Researcher: The target is a bacterial DinB family protein: MYTSAALIDLHTRAHWSLQALYAHCSRFSQEELAREFAGFGVSSLREQFQHCISAEEYWVGVIHGRMDVNGEEPPLASIPELDAYRQQVAGRTLDYLNRASEQELNTPRTLLCWPNQERSLVPARIIGRLVTHLYQHQGQCTALCRLLGQPVNGLDFPLANELPSL

The starting minibinder is: GYKIFTAEERLRILARAYEDYKAFLKEEGLEDLLDPDDDSVERERREQEAAFRFLPRIPEGFDDPNEARLVKNSFRAQYY

Co-folded model of the target and the binder:
């Protein structure tokens, strides 16, 4: 059982970490952001950033009955464009979390997922999936930052009682 | 370049991709992953592995690279 307040806090803190990573990556040129590295399934920072947010949009879309979301097109090339997309999607996720009852969040629902499959899923666990997915990819992104010569630290899930504005 | 599909076009393209994915699962002896009553964690893990193996096959199912890209991106949203 997950409370709405807990899910909002988890989501907010995950996006704080991601926004801090975007801020670090503003030091890279668009060529560096798009540079592909062998051995990564999502092979550039730009693609990683857009993929993470597209996946969040997809999973919230599944909750709303819209399996057909594809936010990876067209490719966004710059940090300002990627951050605008991130803020837009994060805002929609928060709108859902603020309006959903805790009973609704924790009750299994039959939801249509790609590849055109009905699954019995709990919305609160979908939120847990998209939040933890951001940190899986953050690990890949910090590796890419290191390969580009600009390592970044201090982006773990924040433990501070209050988050600073970014 | 890029083509932006309507919602109706996306659903049609994804429905075709699903038929290709089901055929792939059958070829690989994995059609038990289509069982609607199996919601175990092990089945979920196996499905993610199968999806990863299917990714390289997506271009083979589509002549239009815009359609293949849509399918690949949607697959990645679900499983990556």
């Amino acid at each position: 059982m997950y409370t709405s307040a807990a899910l909002i806090d988890l989501h907010t803190r995950a996006h704080w970490s991601l926004q801090a990573l975007y801020a670090h990556c503003s030091r890279f040129s668009q060529e560096e952001l798009a540079r592909e590295f062998a051995g990564f399934g999502v092979s550039s920072l730009r693609e990683q950033f857009q993929h993470c947010i597209s996946a969040e949009e997809y999973w919230v879309g599944v909750i709303h009955g819209r399996m057909d979301v594809n936010g990876e097109e067209p490719p966004l090339a710059s940090i300002p464009e990627l951050d605008a997309y991130r803020q837009q999607v994060a805002g929609r996720t928060l709108d859902y979390l603020n309006r959903a009852s805790e009973q609704e969040l924790n009750t299994p629902r039959t939801l249509l997922c790609w590849p055109n499959q009905e699954r019995s899923l709990v919305p609160a666990r979908i939120i847990g999936r998209l939040v933890t997915h951001l940190y899986q990819h953050q690990g890949q992104c910090t590796a890419l930052c290191r390969l580009l010569g600009q390592p970044v630290n201090g982006l773990d899930f924040p433990l501070a009682n209050e988050l600073p504005s970014l | 370049g890029y083509k932006i599909f309507t919602a109706e076009e996306r659903l049609r393209i994804l429905a075709r991709a699903y038929e290709d994915y089901k055929a792939f699962l059958k070829e690989e002896g994995l059609e038990d992953l289509l069982d609607p009553d199996d919601d175990s964690v092990e089945r979920e893990r196996r499905e993610q592995e199968a999806a990863f193996r299917f990714l390289p096959r997506i271009p083979e199912g589509f002549d239009d690279p815009n359609e293949a890209r849509l399918v690949k991106n949607s697959f990645r949203a679900q499983y990556y």

Modeller: All structures and binding outcomes here are predicted by computation, not measured in an assay.

Researcher: Would A77N disrupt binding to the target?

Modeller: No, it is predicted to enhance binding, and it becomes the running best. In the binder's fourth helix, A77 only rests against target Y58. Asparagine keeps that contact, reaches target S54 and A55, and hydrogen-bonds to the S54 residue and the A55 backbone. Its own backbone bonds to target W59. A small amide seems well suited to the polar groups along this target helix.

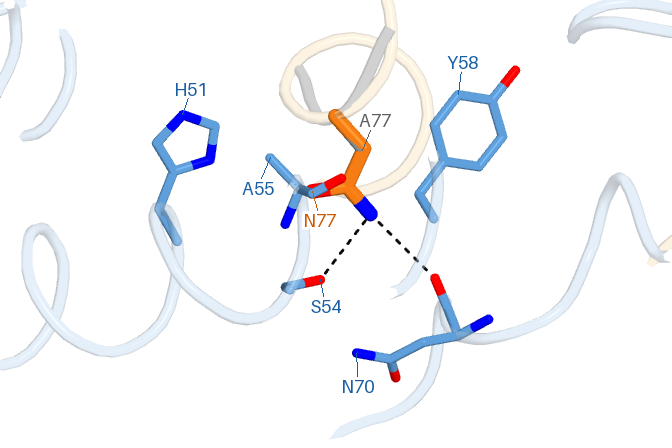
A77N near target S54, A55 and Y58, with the old side chain gray, the new one orange and target residues blue. In every panel, a dashed line is a polar contact in that particular model; the discussion ignores those that don't recur across predictions.

Researcher: Does the A7S variant retain less affinity than the running best?

Modeller: No, its predicted affinity is about the same. In the first helix, serine turns a glancing contact with target D68 into a hydrogen bond. That bond may gain little over those both groups could make with water. A7 stays.

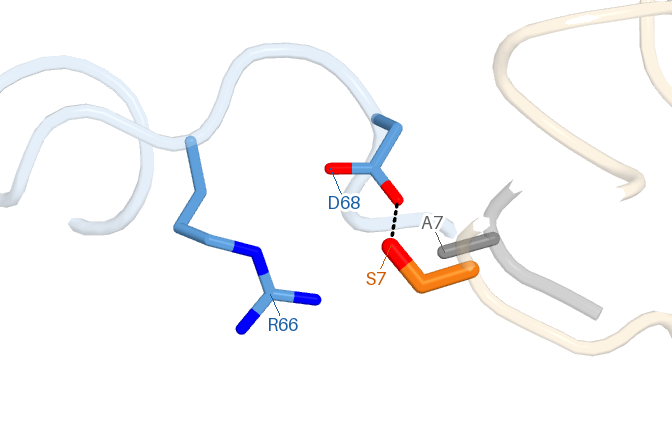
A7S beside target R66 and D68.

Researcher: Is E47L/R69M an upgrade over the running best?

Modeller: No, it's a predicted downgrade. Binder E47, in the third helix, only grazes target Q117, while binder R69, in the fourth, packs against target E73 and forms a salt bridge with it. Neither hydrophobic replacement holds a steady contact. Since they change together, this design cannot apportion the loss.

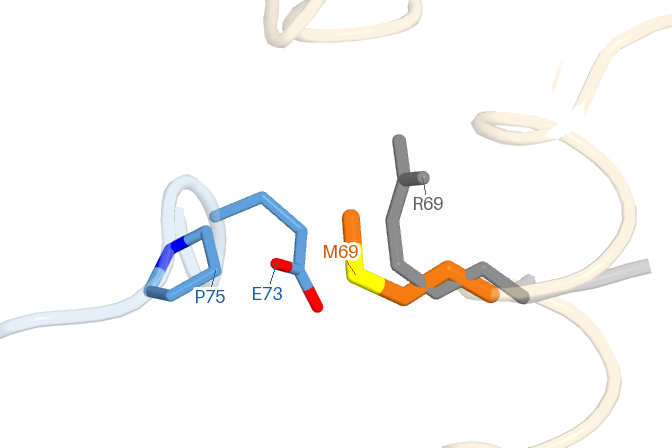
R69M near target E73 and P75.

Researcher: Should I expect E47Q alone to leave binding intact, or change it?

Modeller: Expect a change for the worse. Glutamine keeps the size of binder E47 but removes its charge, and the faint contact with target Q117 goes. So small a contact hardly explains the result. Both designs that neutralize this position fare worse, suggesting that the charge matters.

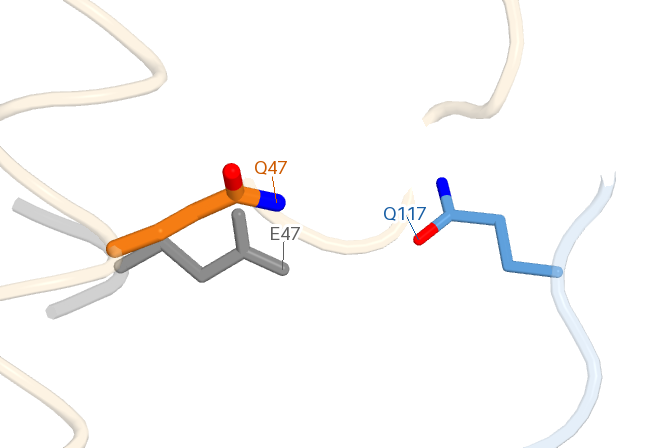
E47Q beside target Q117.

Researcher: I'm tempted to drop R76M from the panel. Would that mean missing a better binder?

Modeller: No, it is predicted to bind about the same. This fourth-helix replacement gives up a salt bridge with target E47, and methionine merely brushes target G41, V42 and H51. The bridge appears dispensable, though R76 stays.

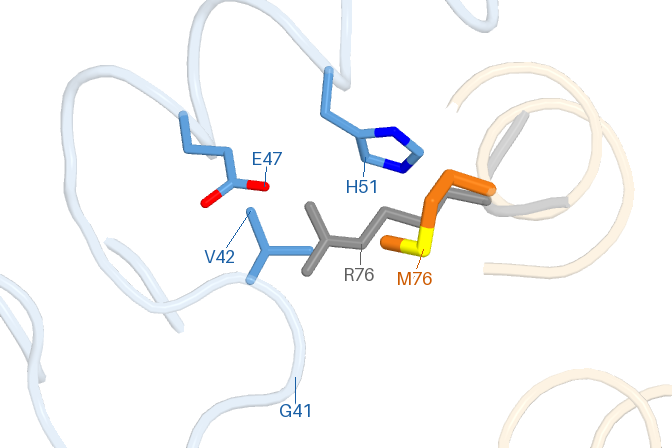
R76M among target G41, V42, E47 and H51.

Researcher: Would Y79F disrupt binding?

Modeller: No, modelled binding looks undisturbed. At the end of the fourth helix, either ring packs against target W114, so the tyrosine hydroxyl seems to add little. The running best is unchanged.

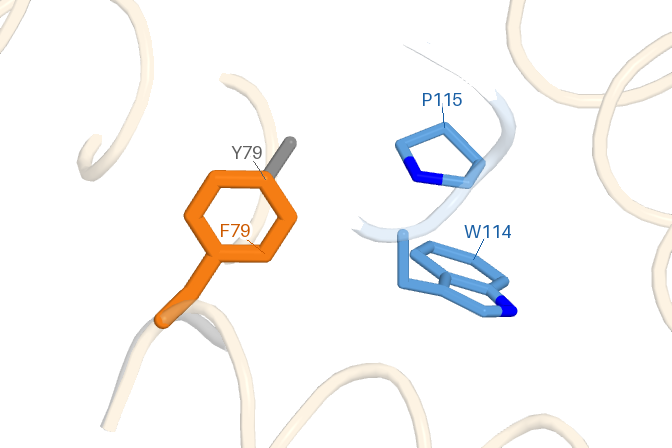
Y79F beside target W114 and P115.

Researcher: Does Y80H retain less affinity than the running best?

Modeller: Yes, it is predicted to retain less. The binder's terminal tyrosine lies against target G41, V42 and H137. Histidine keeps the backbone hydrogen bonds to target H133 and H137 but loses the packing. The smaller, more polar ring is probably a poor partner for the greasy valine.

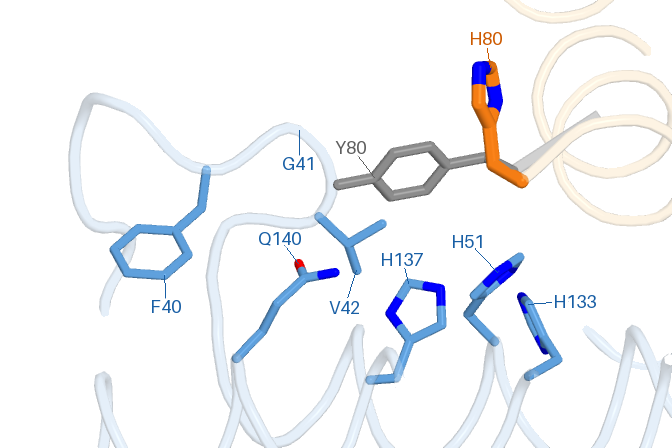
Y80H near target G41, V42, H133 and H137.

Researcher: Is Q78F an upgrade for binding?

Modeller: No, it's a downgrade in the predictions. Binder Q78, in the fourth helix, sits among target Y58, W59 and W114 and hydrogen-bonds to Y58. Phenylalanine extends the packing to target C113 and R119 and adds a backbone bond to target R129, but it cannot bond to Y58. That polar link may be worth more than the extra surface.

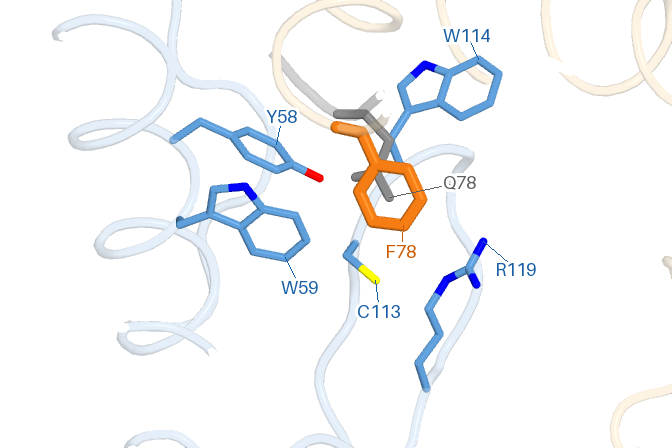
Q78F among target Y58, W59, C113, W114 and R119.

Researcher: Will Q48F leave binding intact, or change it?

Modeller: It changes predicted binding for the worse. Both side chains at this third-helix position make only fleeting contact with target R129, and binder Y21 even gains packing against target P115. The contacts don't explain the decline.

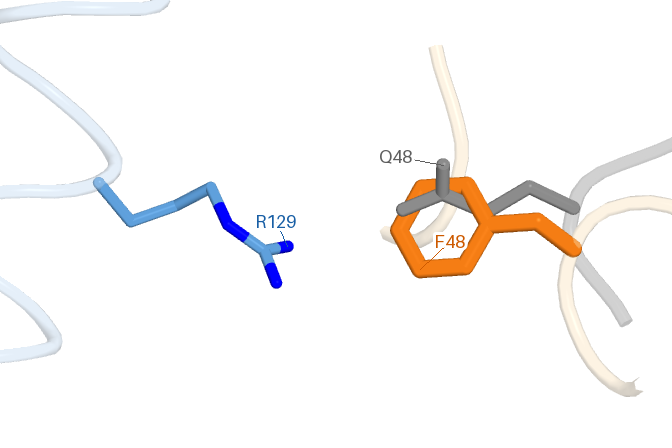
Q48F beside target R129.

Researcher: If I drop N77S, would I miss a better binder?

Modeller: No, drop it; predicted binding declines. Serine keeps the packing against target Y58 and the backbone bond to target W59, but loses asparagine's contacts with target S54 and A55. Like alanine, it is probably too short to reach them.

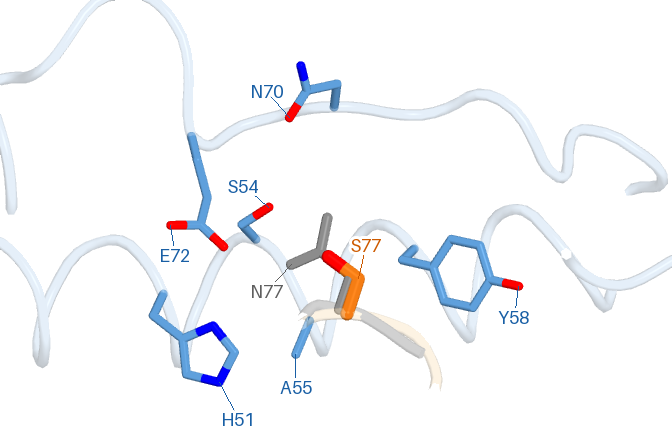
N77S near target S54, A55 and Y58.

Researcher: Would R69L disrupt binding?

Modeller: No, computed binding holds about level. Leucine gives up the salt bridge with target E73 and leans on target E72 instead. That bridge looks optional too, which hints that binder position 47 contributes to the decline with E47L/R69M. R69 stays.

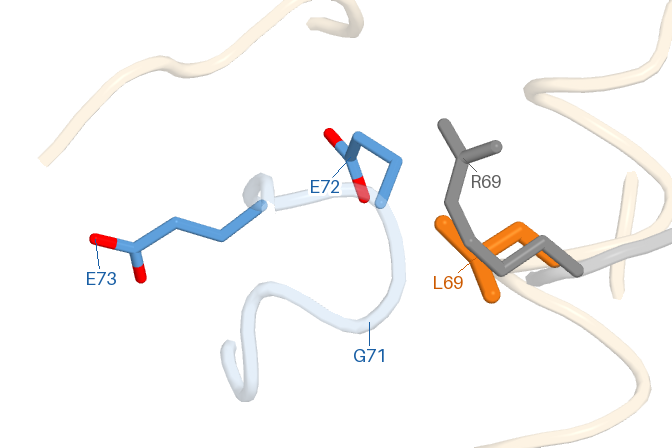
R69L beside target G71, E72 and E73.

Researcher: Does Y79L retain less affinity than the running best?

Modeller: Yes, less is predicted. Leucine makes no lasting target contact, and although binder A17 and Y18 now touch target W114, they don't make up for it. Since phenylalanine is tolerated, position 79 seems to need an aromatic ring against that tryptophan.

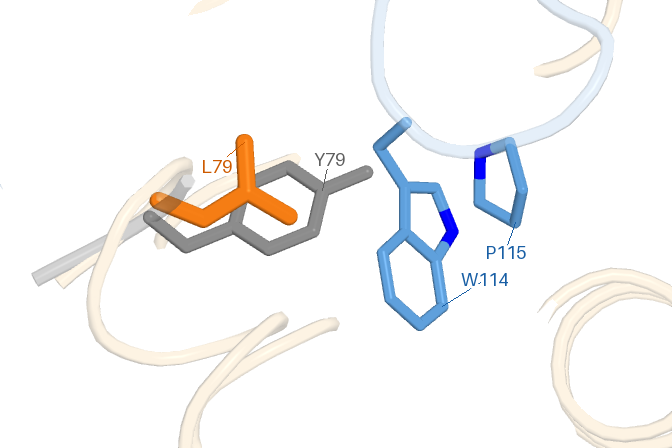
Y79L near target W114 and P115.

Researcher: Is A7M/K72P an upgrade?

Modeller: No, it's a large predicted downgrade, with no reliable placement of the binder on the target. Binder A7 only skims target D68, and binder K72 has no stable contact to lose. Proline could distort the fourth helix, since it lacks a backbone NH, or methionine could crowd the D68 loop. This design cannot separate the two.

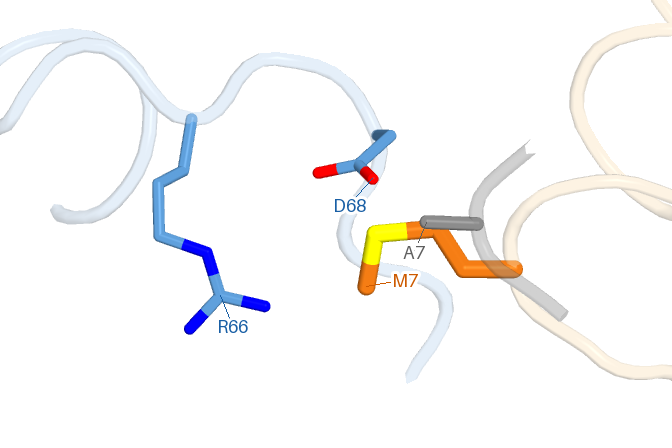
A7M near target R66 and D68.

Researcher: Should I expect F75R/N77D to leave binding intact, or change it?

Modeller: Expect it to be far worse, and the bound arrangement is too uncertain to read new contacts from. Arginine replaces a fourth-helix ring that packs against target W114. Aspartate removes the amide donor that can bond to the target's A55 backbone. Burying either charge could be costly, but neither is tested alone.

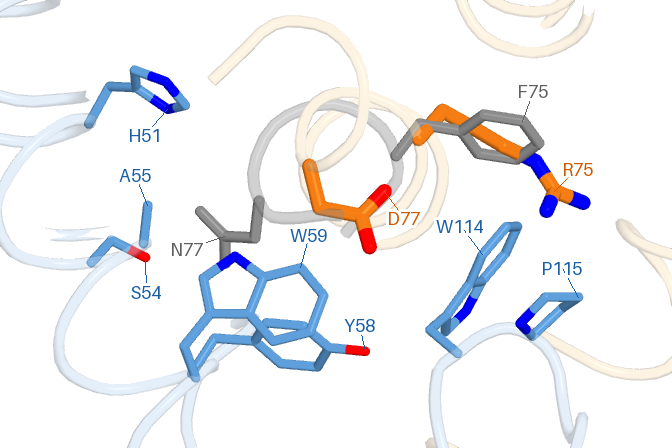
N77D and F75R, laid onto the earlier design's pose, near target S54, A55, Y58 and W114.

Researcher: I'm tempted to drop F75I/Q78H. Would that mean missing a better binder?

Modeller: Yes, keep it; it is predicted to bind far better and becomes the running best. Isoleucine preserves the packing against target W114. Histidine keeps glutamine's hydrogen bond to target Y58 and its aromatic neighbors, while adding contact with target C113 and a backbone bond to target R129. Binder L14 also shifts from target W114 to M67 and D68.

Histidine plausibly combines ring packing with the polar link that phenylalanine lacks at 78, but the gain belongs to the pair of replacements.

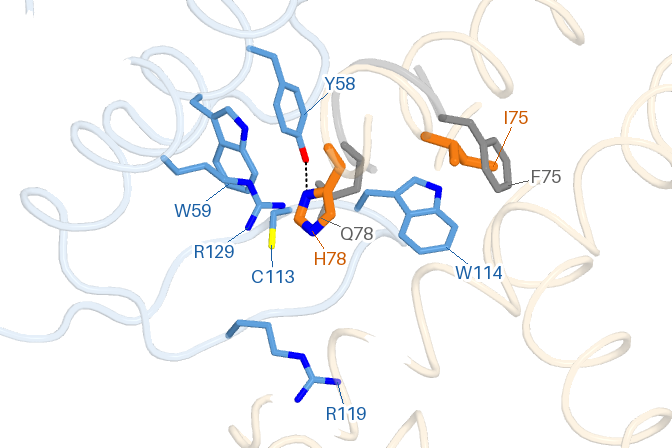
Q78H and F75I among target Y58, W59, C113, W114 and R129.

Researcher: Would N73Q disrupt binding?

Modeller: No, predicted binding is much the same. In the fourth helix, the longer amide trades a hydrogen bond to target E73 for one to target N70, while still lying against target E72. It looks like an even exchange, and N73 stays.

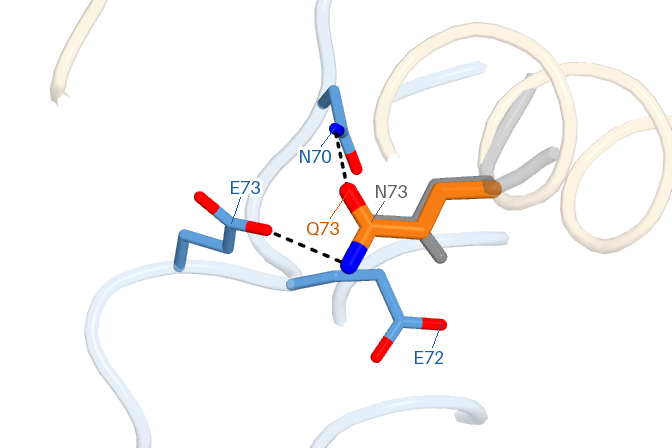
N73Q beside target N70, E72 and E73.

Researcher: Does N77H retain less affinity than the running best?

Modeller: No, it is expected to retain about the same. Histidine still hydrogen-bonds to target S54 and packs against A55 and Y58. It loses the bond to the A55 backbone but reaches target N70 and E72, which may compensate. N77 is kept.

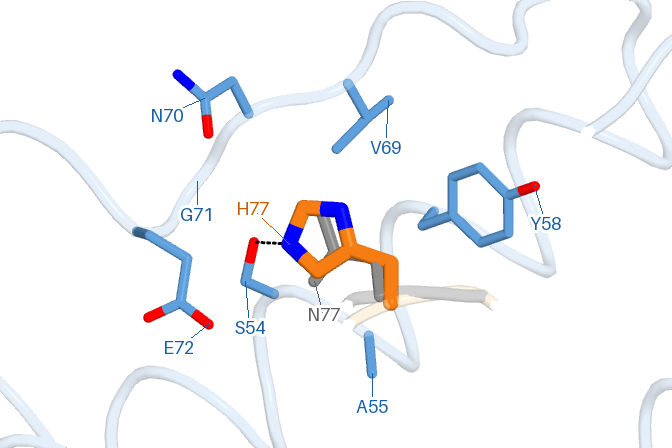
N77H among target S54, A55, Y58, N70 and E72.

Researcher: Is Y80L an upgrade over the running best?

Modeller: Yes, it's a predicted upgrade, and it is carried forward. Leucine keeps the packing against target V42 and the backbone bonds to target H133 and H137, while contacts with target G41 and H51 disappear. Fewer contacts don't readily explain a gain. Given that histidine loses V42 and fares worse, a good hydrophobic fit there may matter most.

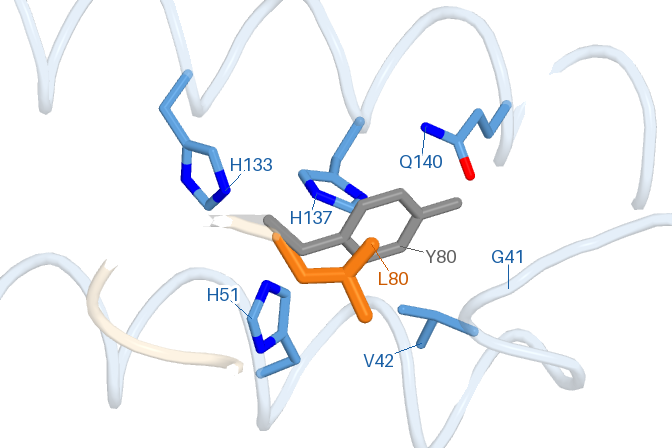
Y80L near target G41, V42, H133 and H137.

Researcher: Which design is best overall?

Modeller: The one carrying F75I/A77N/Q78H/Y80L. It is predicted to bind far better than the starting design, with a confidently modelled interface. Its sequence is: GYKIFTAEERLRILARAYEDYKAFLKEEGLEDLLDPDDDSVERERREQEAAFRFLPRIPEGFDDPNEARLVKNSIRNHYL

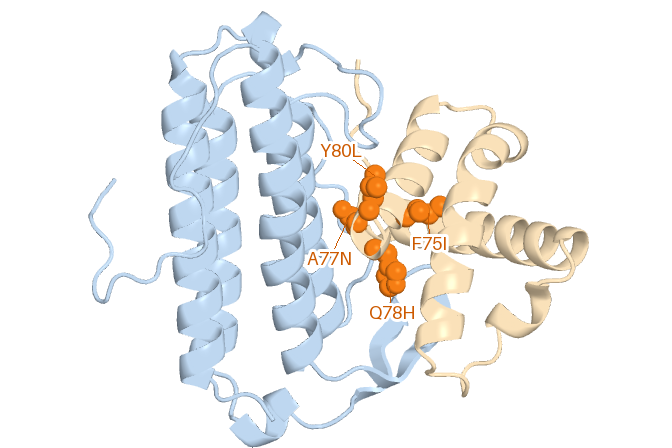
The final complex, with the target pale blue, the binder pale orange and the side chains that differ from the start as orange spheres.

Researcher: What does this target want from a binder?

Modeller: The predictions favor a close fit along the binder's fourth helix and tail. Position 77 suits a neutral polar side chain long enough to bond to target S54, such as asparagine or histidine. At 78, they favor one that bonds to target Y58 while nestling against W59 and W114; histidine does best, in combination with isoleucine at 75. Target W114 appears to want hydrophobic packing from 75 and an aromatic ring from 79. At 80, leucine against target V42 is preferred, with the backbone bonded to target H133 and H137.

The salt bridges from binder 69 and 76 each look negotiable, and modest polar replacements at 7 and 73 change little. The predictions favor keeping binder E47 and Q48, for reasons the contacts leave unclear. They argue against serine at 77, phenylalanine at 78, leucine at 79 and histidine at 80, and most strongly against the pairs A7M/K72P and F75R/N77D.